Designing a nanobody against a Polaribacter C40 family peptidase

The site on this C40 family peptidase from Polaribacter mixes nonpolar side chains with charges of both signs, spread over helix, strand and loop. A binder must cover the nonpolar surface without leaving nearby polar groups deprived of both water and partners. All structures and binding outcomes here are computational estimates, and none has been measured.

Target sequence: MRKWYIVLLILSLVITSCSSTKNVNNSSRKRVNKTVSKVDRVVANALKYEGVKYRFGGTTTKGMDCSGIVYVSYLEENIQLPRISRDMAKRGRKIALKKAKKGDLLFFKTSKKGRGINHVGLIIAVSNGSIRFIHATTSKGVIISDLSQKYWKNAYVKTNRIL

Starting nanobody (VHH): EVQLVESGGGLVQAGGSLRLSCAASGSISLGFLARWYRQAPGKQRELVASIYDNGATDYVDSVKGRFTISRDNAENTLYLQMNSLKPEDTAVYYCWDVLLSGNPGSYWGQGTQVTVSS

The predicted pose of the binder on its target:
Amino acid sequence: MRKWYIVLLILSLVITSCSSTKNVNNSSRKRVNKTVSKVDRVVANALKYEGVKYRFGGTTTKGMDCSGIVYVSYLEENIQLPRISRDMAKRGRKIALKKAKKGDLLFFKTSKKGRGINHVGLIIAVSNGSIRFIHATTSKGVIISDLSQKYWKNAYVKTNRIL
Amino acid sequence: EVQLVESGGGLVQAGGSLRLSCAASGSISLGFLARWYRQAPGKQRELVASIYDNGATDYVDSVKGRFTISRDNAENTLYLQMNSLKPEDTAVYYCWDVLLSGNPGSYWGQGTQVTVSS
Repeated sequence: MRKWYIVLLILSLVITSCSSTKNVNNSSRKRVNKTVSKVDRVVANALKYEGVKYRFGGTTTKGMDCSGIVYVSYLEENIQLPRISRDMAKRGRKIALKKAKKGDLLFFKTSKKGRGINHVGLIIAVSNGSIRFIHATTSKGVIISDLSQKYWKNAYVKTNRIL
Repeated sequence: EVQLVESGGGLVQAGGSLRLSCAASGSISLGFLARWYRQAPGKQRELVASIYDNGATDYVDSVKGRFTISRDNAENTLYLQMNSLKPEDTAVYYCWDVLLSGNPGSYWGQGTQVTVSS
């Protein structure tokens, strides 16, 4: 009779230990966290268009303009922006350049004669003070540039955050 | 200055496997998005696979189930495991990273040649 109680106690302890070991499977739930954020999807959407030729008013792989690539990249995530860059510049929150993040919009004035914003780019990466953005240019189509480049640094006006 | 260097290409028969590697020079970390591209003779460079820093992946339909993109953040290395290779996979393969590639502009490395014989 006393030996059976010892065996039952040992069996009970073994079952408890097995149950505790089975609870370690909580690490498998981390795979659900592999969803891509909306900001990352907007940036990835824009990056599909790298190398597309410039086309005034364009929004497709047949050709794009500067606001067109931003417009479609956000629209693919169900965020409709104004179609032209000067109106886009009125949307979202103004962000200090030192606080800029991927997904933010850079606005530029590239014309000496016109007033105000006439160009837009989408920030794809910020690292070690480098700000890289994708935009459509008349000469090279959709390219990635760095804001430290003298032309773009001098044309820079402001940064807005949509997301 | 910063370079991505592709390696691991070669000649393989159809149905074979290759593992491509891509290393960044120096101690520079990969960005949130890294990719493999390929360019077959006479064709435009095309996207093959993407990987995010959280491990999420995406593939072009023609390689789904055969190719696996992976990254080792400790070694700052991008990989492409290519299984069940077909003659149409013959191309120069290029790696890409959102922080490193395109400075200045859209510079591409030499790539690594993959040749699949029938």

Numbering is sequential along each chain. At the start, the binder's CDR1 rests F32 against target D40, V43 and K102, and L33 against target A44. In CDR2, Y52 covers target V36 and A44, while N54 hydrogen-bonds to a target loop. In CDR3, W96 and V98 lie against target L47 and I124, and G102 and S106 hydrogen-bond to target R132 and E50, respectively. Every swap is made in the binder, and each mutant is built from and compared with the best design so far, the working design.

1. Assuming the binder acquires L33I, the complex is predicted to be much less stable. Leucine sits against target A44, whereas the isoleucine mutant cannot be placed reliably on the target. The two side chains are isomers, so shape probably matters here: branching next to the backbone may spoil the fit. Leucine stays.

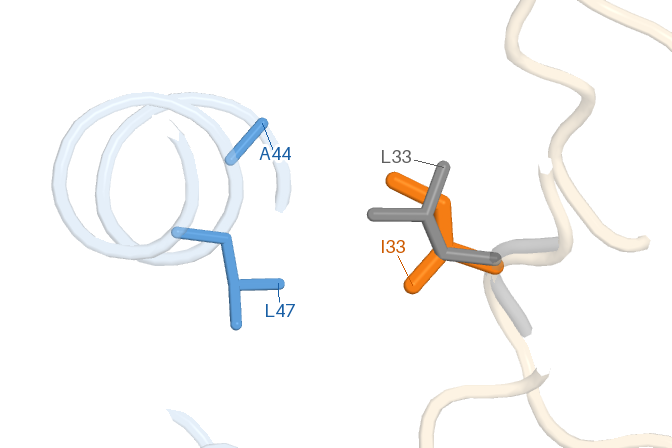
L33I beside target A44 and L47, with the old side chain gray, the new one orange and target residues blue. These views use one predicted model apiece and draw its polar contacts as dashes; the discussion ignores those that don't recur across predictions.

2. The mutant with S101E and G102D is predicted to be by far the weaker binder, and is discarded. In CDR3, S101 grazes target R132 and the G102 backbone hydrogen-bonds to it. Two carboxylates might seem good partners for arginine, but no dependable complex emerges. A nearby opposite charge is apparently not enough.

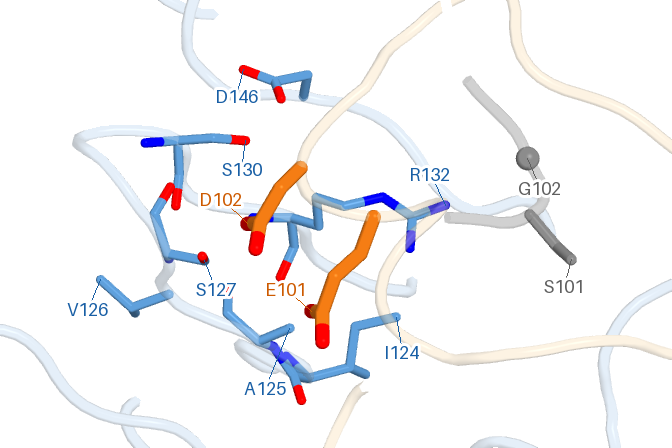
S101E and G102D laid onto the earlier pose, near target I124, S127, R132 and D146.

3. In the mutant with G102P and S106N, the predicted interaction is roughly preserved. Proline only brushes target E50 and R132, giving up glycine's hydrogen bond, and N106 loses serine's bond to target E50. The binder shifts, however, and N54 gains a backbone hydrogen bond to target K34, which may compensate. With no net gain, the working design is unchanged.

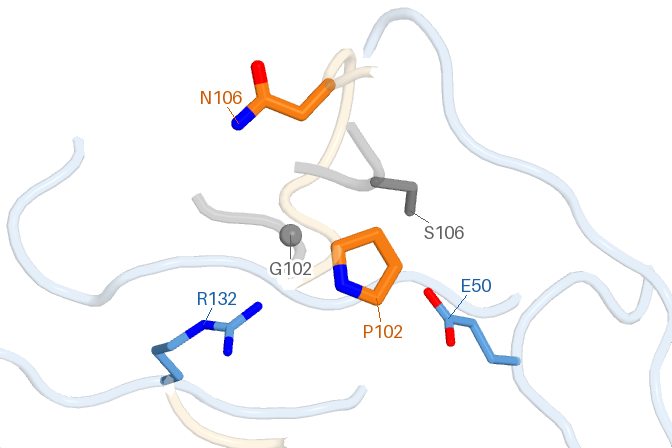
G102P and S106N near target E50 and R132, with the old binder laid onto the new pose.

4. The binder bearing V98Q is expected to stick less well than the working design. Valine makes a nonpolar contact with I124 on a target strand, while the mutant's placement is uncertain. A polar amide probably loses water here without finding a replacement partner. Glutamine is rejected.

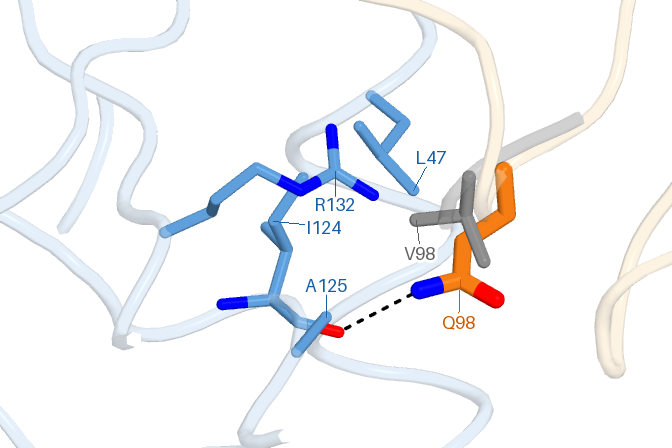
V98Q among target L47, I124, A125 and R132.

5. Once G102D is introduced alone, the nanobody becomes a weaker binder in the prediction. Glycine's backbone bond to target R132 gives way to an ill-defined complex, and the swap is dropped. The loss is smaller than in mutant 2, suggesting that S101E adds a penalty in that pair.

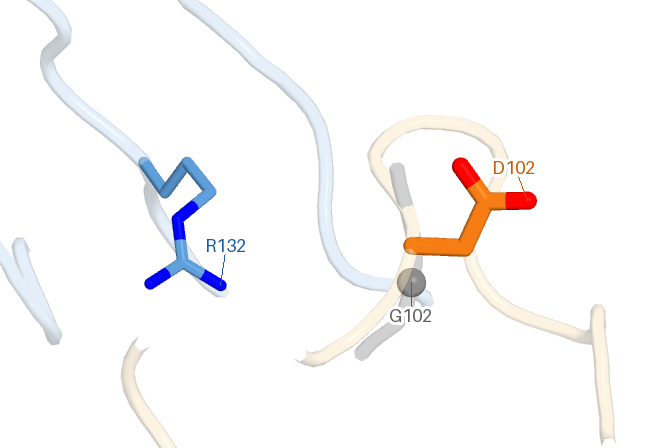
G102D beside target R132.

6. The computed effect of L33T with L100M on binding is a large reduction, and neither is kept. Beforehand, L33 meets target A44 and L100 in CDR3 skims target R132; afterward, no reliable arrangement is found. Threonine branches near the backbone as isoleucine does, making position 33 a plausible cause, although methionine may contribute.

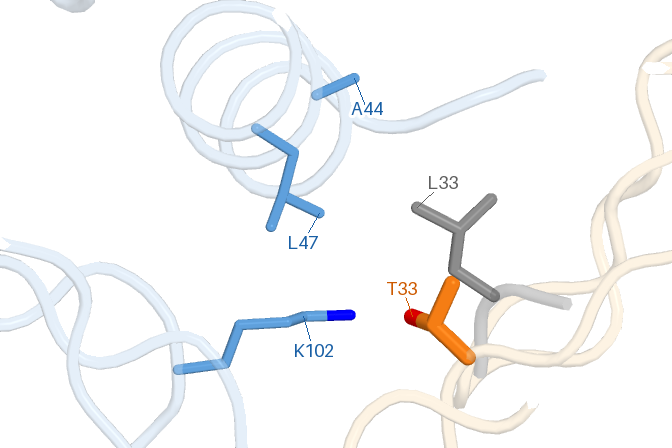
L33T near target A44, L47 and K102.

7. If the binder acquires F32H and G102F, the modelled complex is much less stable, with no trustworthy geometry. Histidine offers a smaller, more polar ring where F32 covers target D40, V43 and K102, while phenylalanine adds bulk where G102 bonds to target R132. Either could be responsible, and both are set aside.

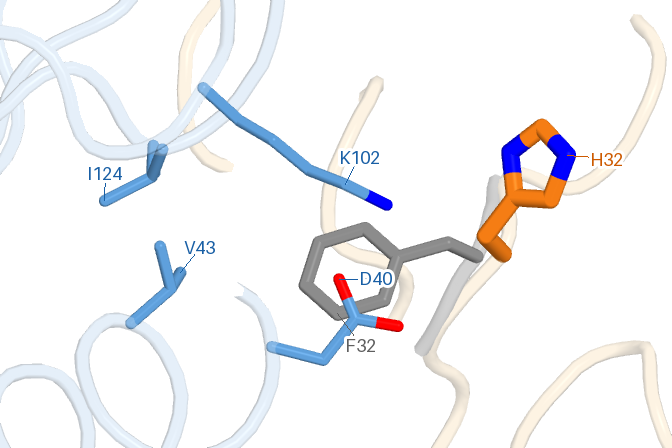
F32H laid onto the earlier pose, with target D40, V43, K102 and I124.

8. The mutant carrying R35I and Y52F is the weaker predicted binder and is not retained. R35 in CDR1 lightly touches target A44 and L47, and Y52 lies on target V36 and A44. The swaps remove a charge and a hydroxyl, and the binder's position becomes uncertain. Greater hydrophobicity does not seem to ensure a better fit, though the two effects cannot be separated.

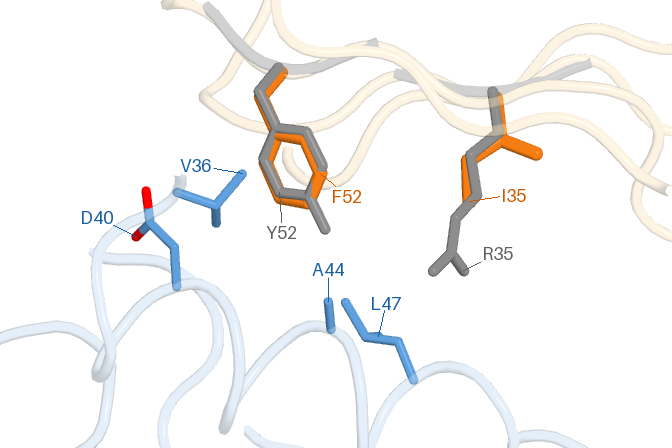
Y52F and R35I laid onto the earlier pose, with target V36, D40, A44 and L47.

9. In the mutant with F32L and L99M, the computed interaction is greatly weakened, and no convincing complex forms. Leucine replaces the ring lying against target D40, V43 and K102, while methionine replaces a CDR3 leucine that just reaches target A125 and S127. Together with mutant 7, this hints that the F32 ring matters, without isolating it. Both swaps are dropped.

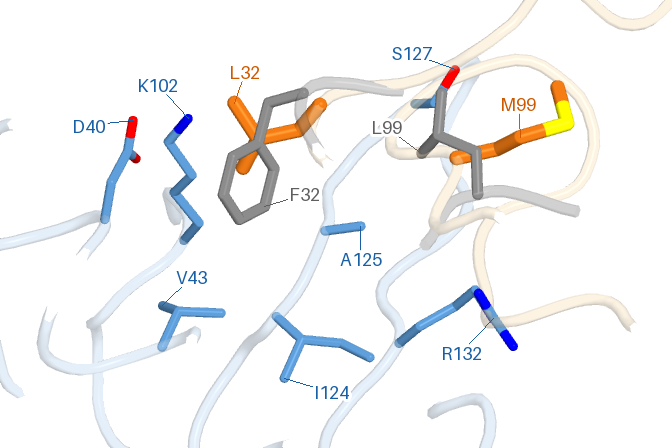
F32L and L99M laid onto the earlier pose, near target D40, V43, K102, A125 and S127.

10. The binder bearing N54E is predicted to hold the target less well, and its placement is unresolved. Asparagine leans on target K34 and hydrogen-bonds to the backbone of target K34 and T35. Glutamate is longer and its carboxylate cannot donate a hydrogen bond, which may outweigh any attraction to the lysine. Asparagine stays.

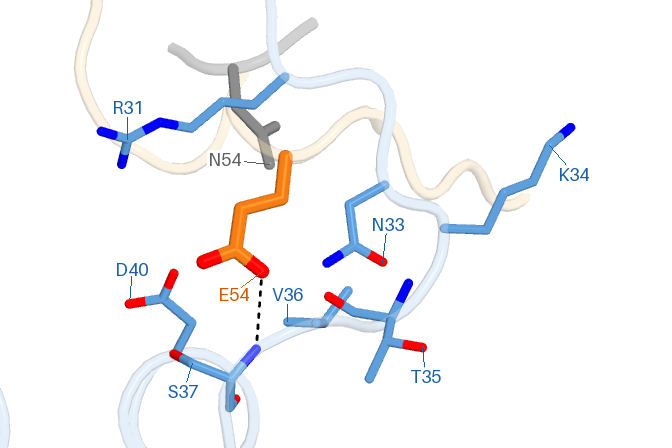
N54E near target K34, T35, V36 and D40.

11. Once G102H is introduced, the nanobody is expected to bind more weakly, so glycine remains. As with aspartate, a complex with a backbone bond to target R132 is replaced by no clear binding mode. This part of CDR3 may accommodate projecting side chains poorly, whereas compact proline, accompanied by S106N, is tolerated in a shifted pose.

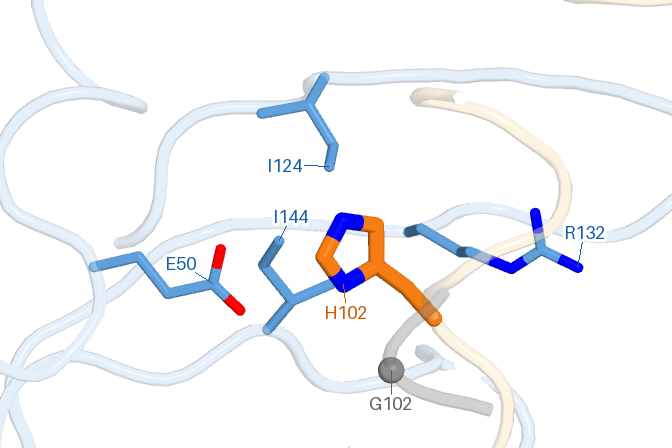
G102H with target E50, I124, R132 and I144.

12. The predicted effect of V98I with P104A is an improvement. Isoleucine keeps the contact with target I124 and adds a carbon. P104 has no lasting contact, but A104 lightly touches target I144, S145 and D146. Elsewhere, F32 reaches target L47, and target K34 gains a backbone hydrogen bond from N54 and a contact from A56, although G102 loses its bond to target R132. Fuller packing or a less constrained CDR3 could explain the gain. Both swaps enter the working design.

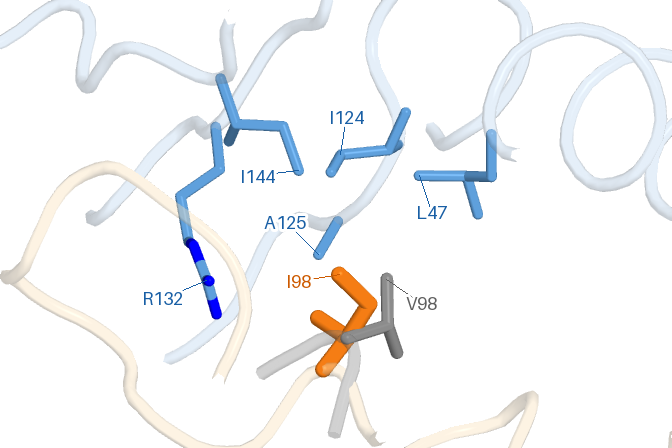
V98I among target L47, I124, A125, R132 and I144.

13. Assuming the binder acquires S29T and L100E, the complex is predicted to be more stable. Position 29 in CDR1 has no persistent target contact before or after. L100 grazes target R132, and E100 grazes both it and target S127. Glutamate may suit this polar, positively charged spot, but such light contacts do not establish the cause. Both swaps are carried forward.

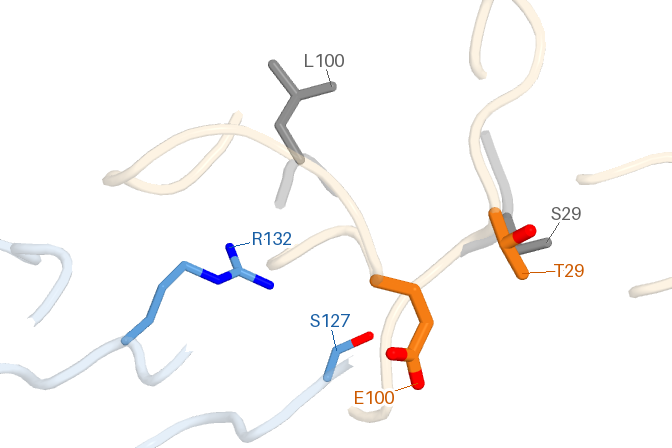
L100E and S29T, with target S127 and R132 and the old binder laid onto the new pose.

14. The mutant with E100L and G102Q is computed to be the weaker binder. The restored leucine brushes target A125 instead of S127 and R132. Q102 makes a backbone hydrogen bond to target R132, which glycine now only skims, and A104 also settles against that arginine. These added contacts do not explain the loss, which may reflect the missing charge, the side chain at 102, or both. The working design stands.

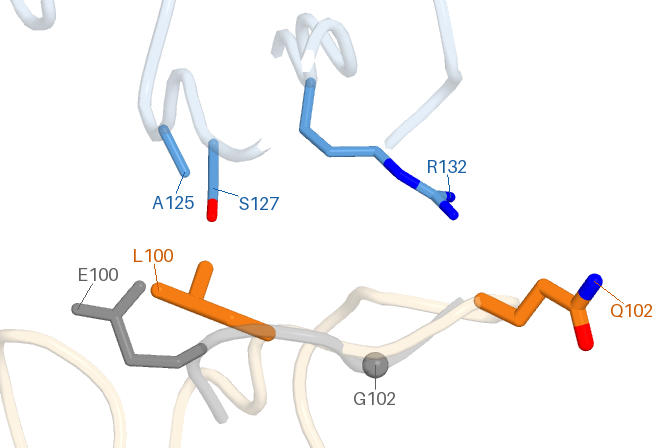
E100L and G102Q near target A125, S127 and R132.

15. In the G31S mutant, the predicted interaction is strengthened. Neither residue at this CDR1 position makes a sustained target contact, but G105 in CDR3 gains a backbone-to-backbone hydrogen bond with target I144. The effect is presumably indirect, perhaps through a steadier loop beside binder F32 and L33. The swap is kept.

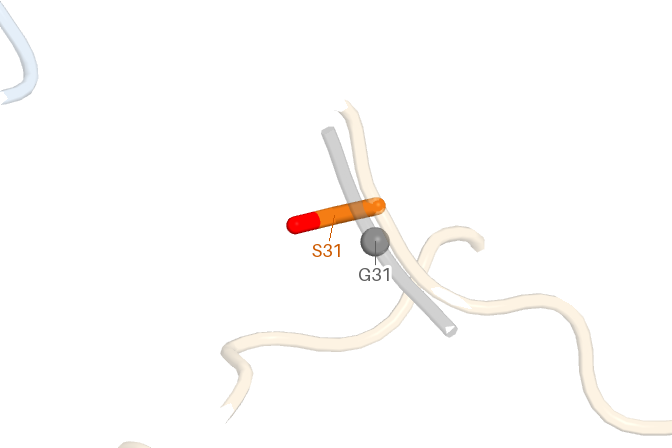
G31S, with no target residue close enough to be drawn.

Mutant 15 is the best design overall. It carries S29T, G31S, V98I, L100E and P104A, and is predicted to bind far better than the starting nanobody.

Final sequence: EVQLVESGGGLVQAGGSLRLSCAASGSITLSFLARWYRQAPGKQRELVASIYDNGATDYVDSVKGRFTISRDNAENTLYLQMNSLKPEDTAVYYCWDILESGNAGSYWGQGTQVTVSS

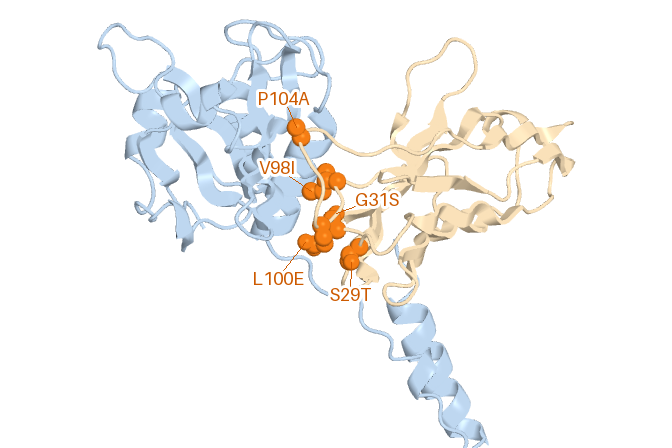
The final complex, with the target pale blue, the binder pale orange and side chains that differ from the start shown as orange spheres.

Against this target, the predictions favor a closely fitted nonpolar center. Binder F32, Y52 and W96 lay aromatic rings over the target surface around D40, V43, A44 and L47, although none is varied alone. Binder position 33 prefers leucine against target A44, and position 98 a branched aliphatic side chain against target I124.

Around that center, they favor hydrogen bonds, many involving backbone. In the final model, binder N54 bonds to the backbone of target T35, R35 to that of target A44, and G105 to that of target I144, while S106 bonds to target E50. The backbone of binder residues 98, 99, 100 and 102 holds target R132. Serine is favored at binder position 31, and glutamate at 100 and alanine at 104 each belong to a favorable pair. The predictions argue against beta-branching at 33, glutamine at 98, glutamate at 54, projecting side chains at 102 and, less certainly, replacing F32.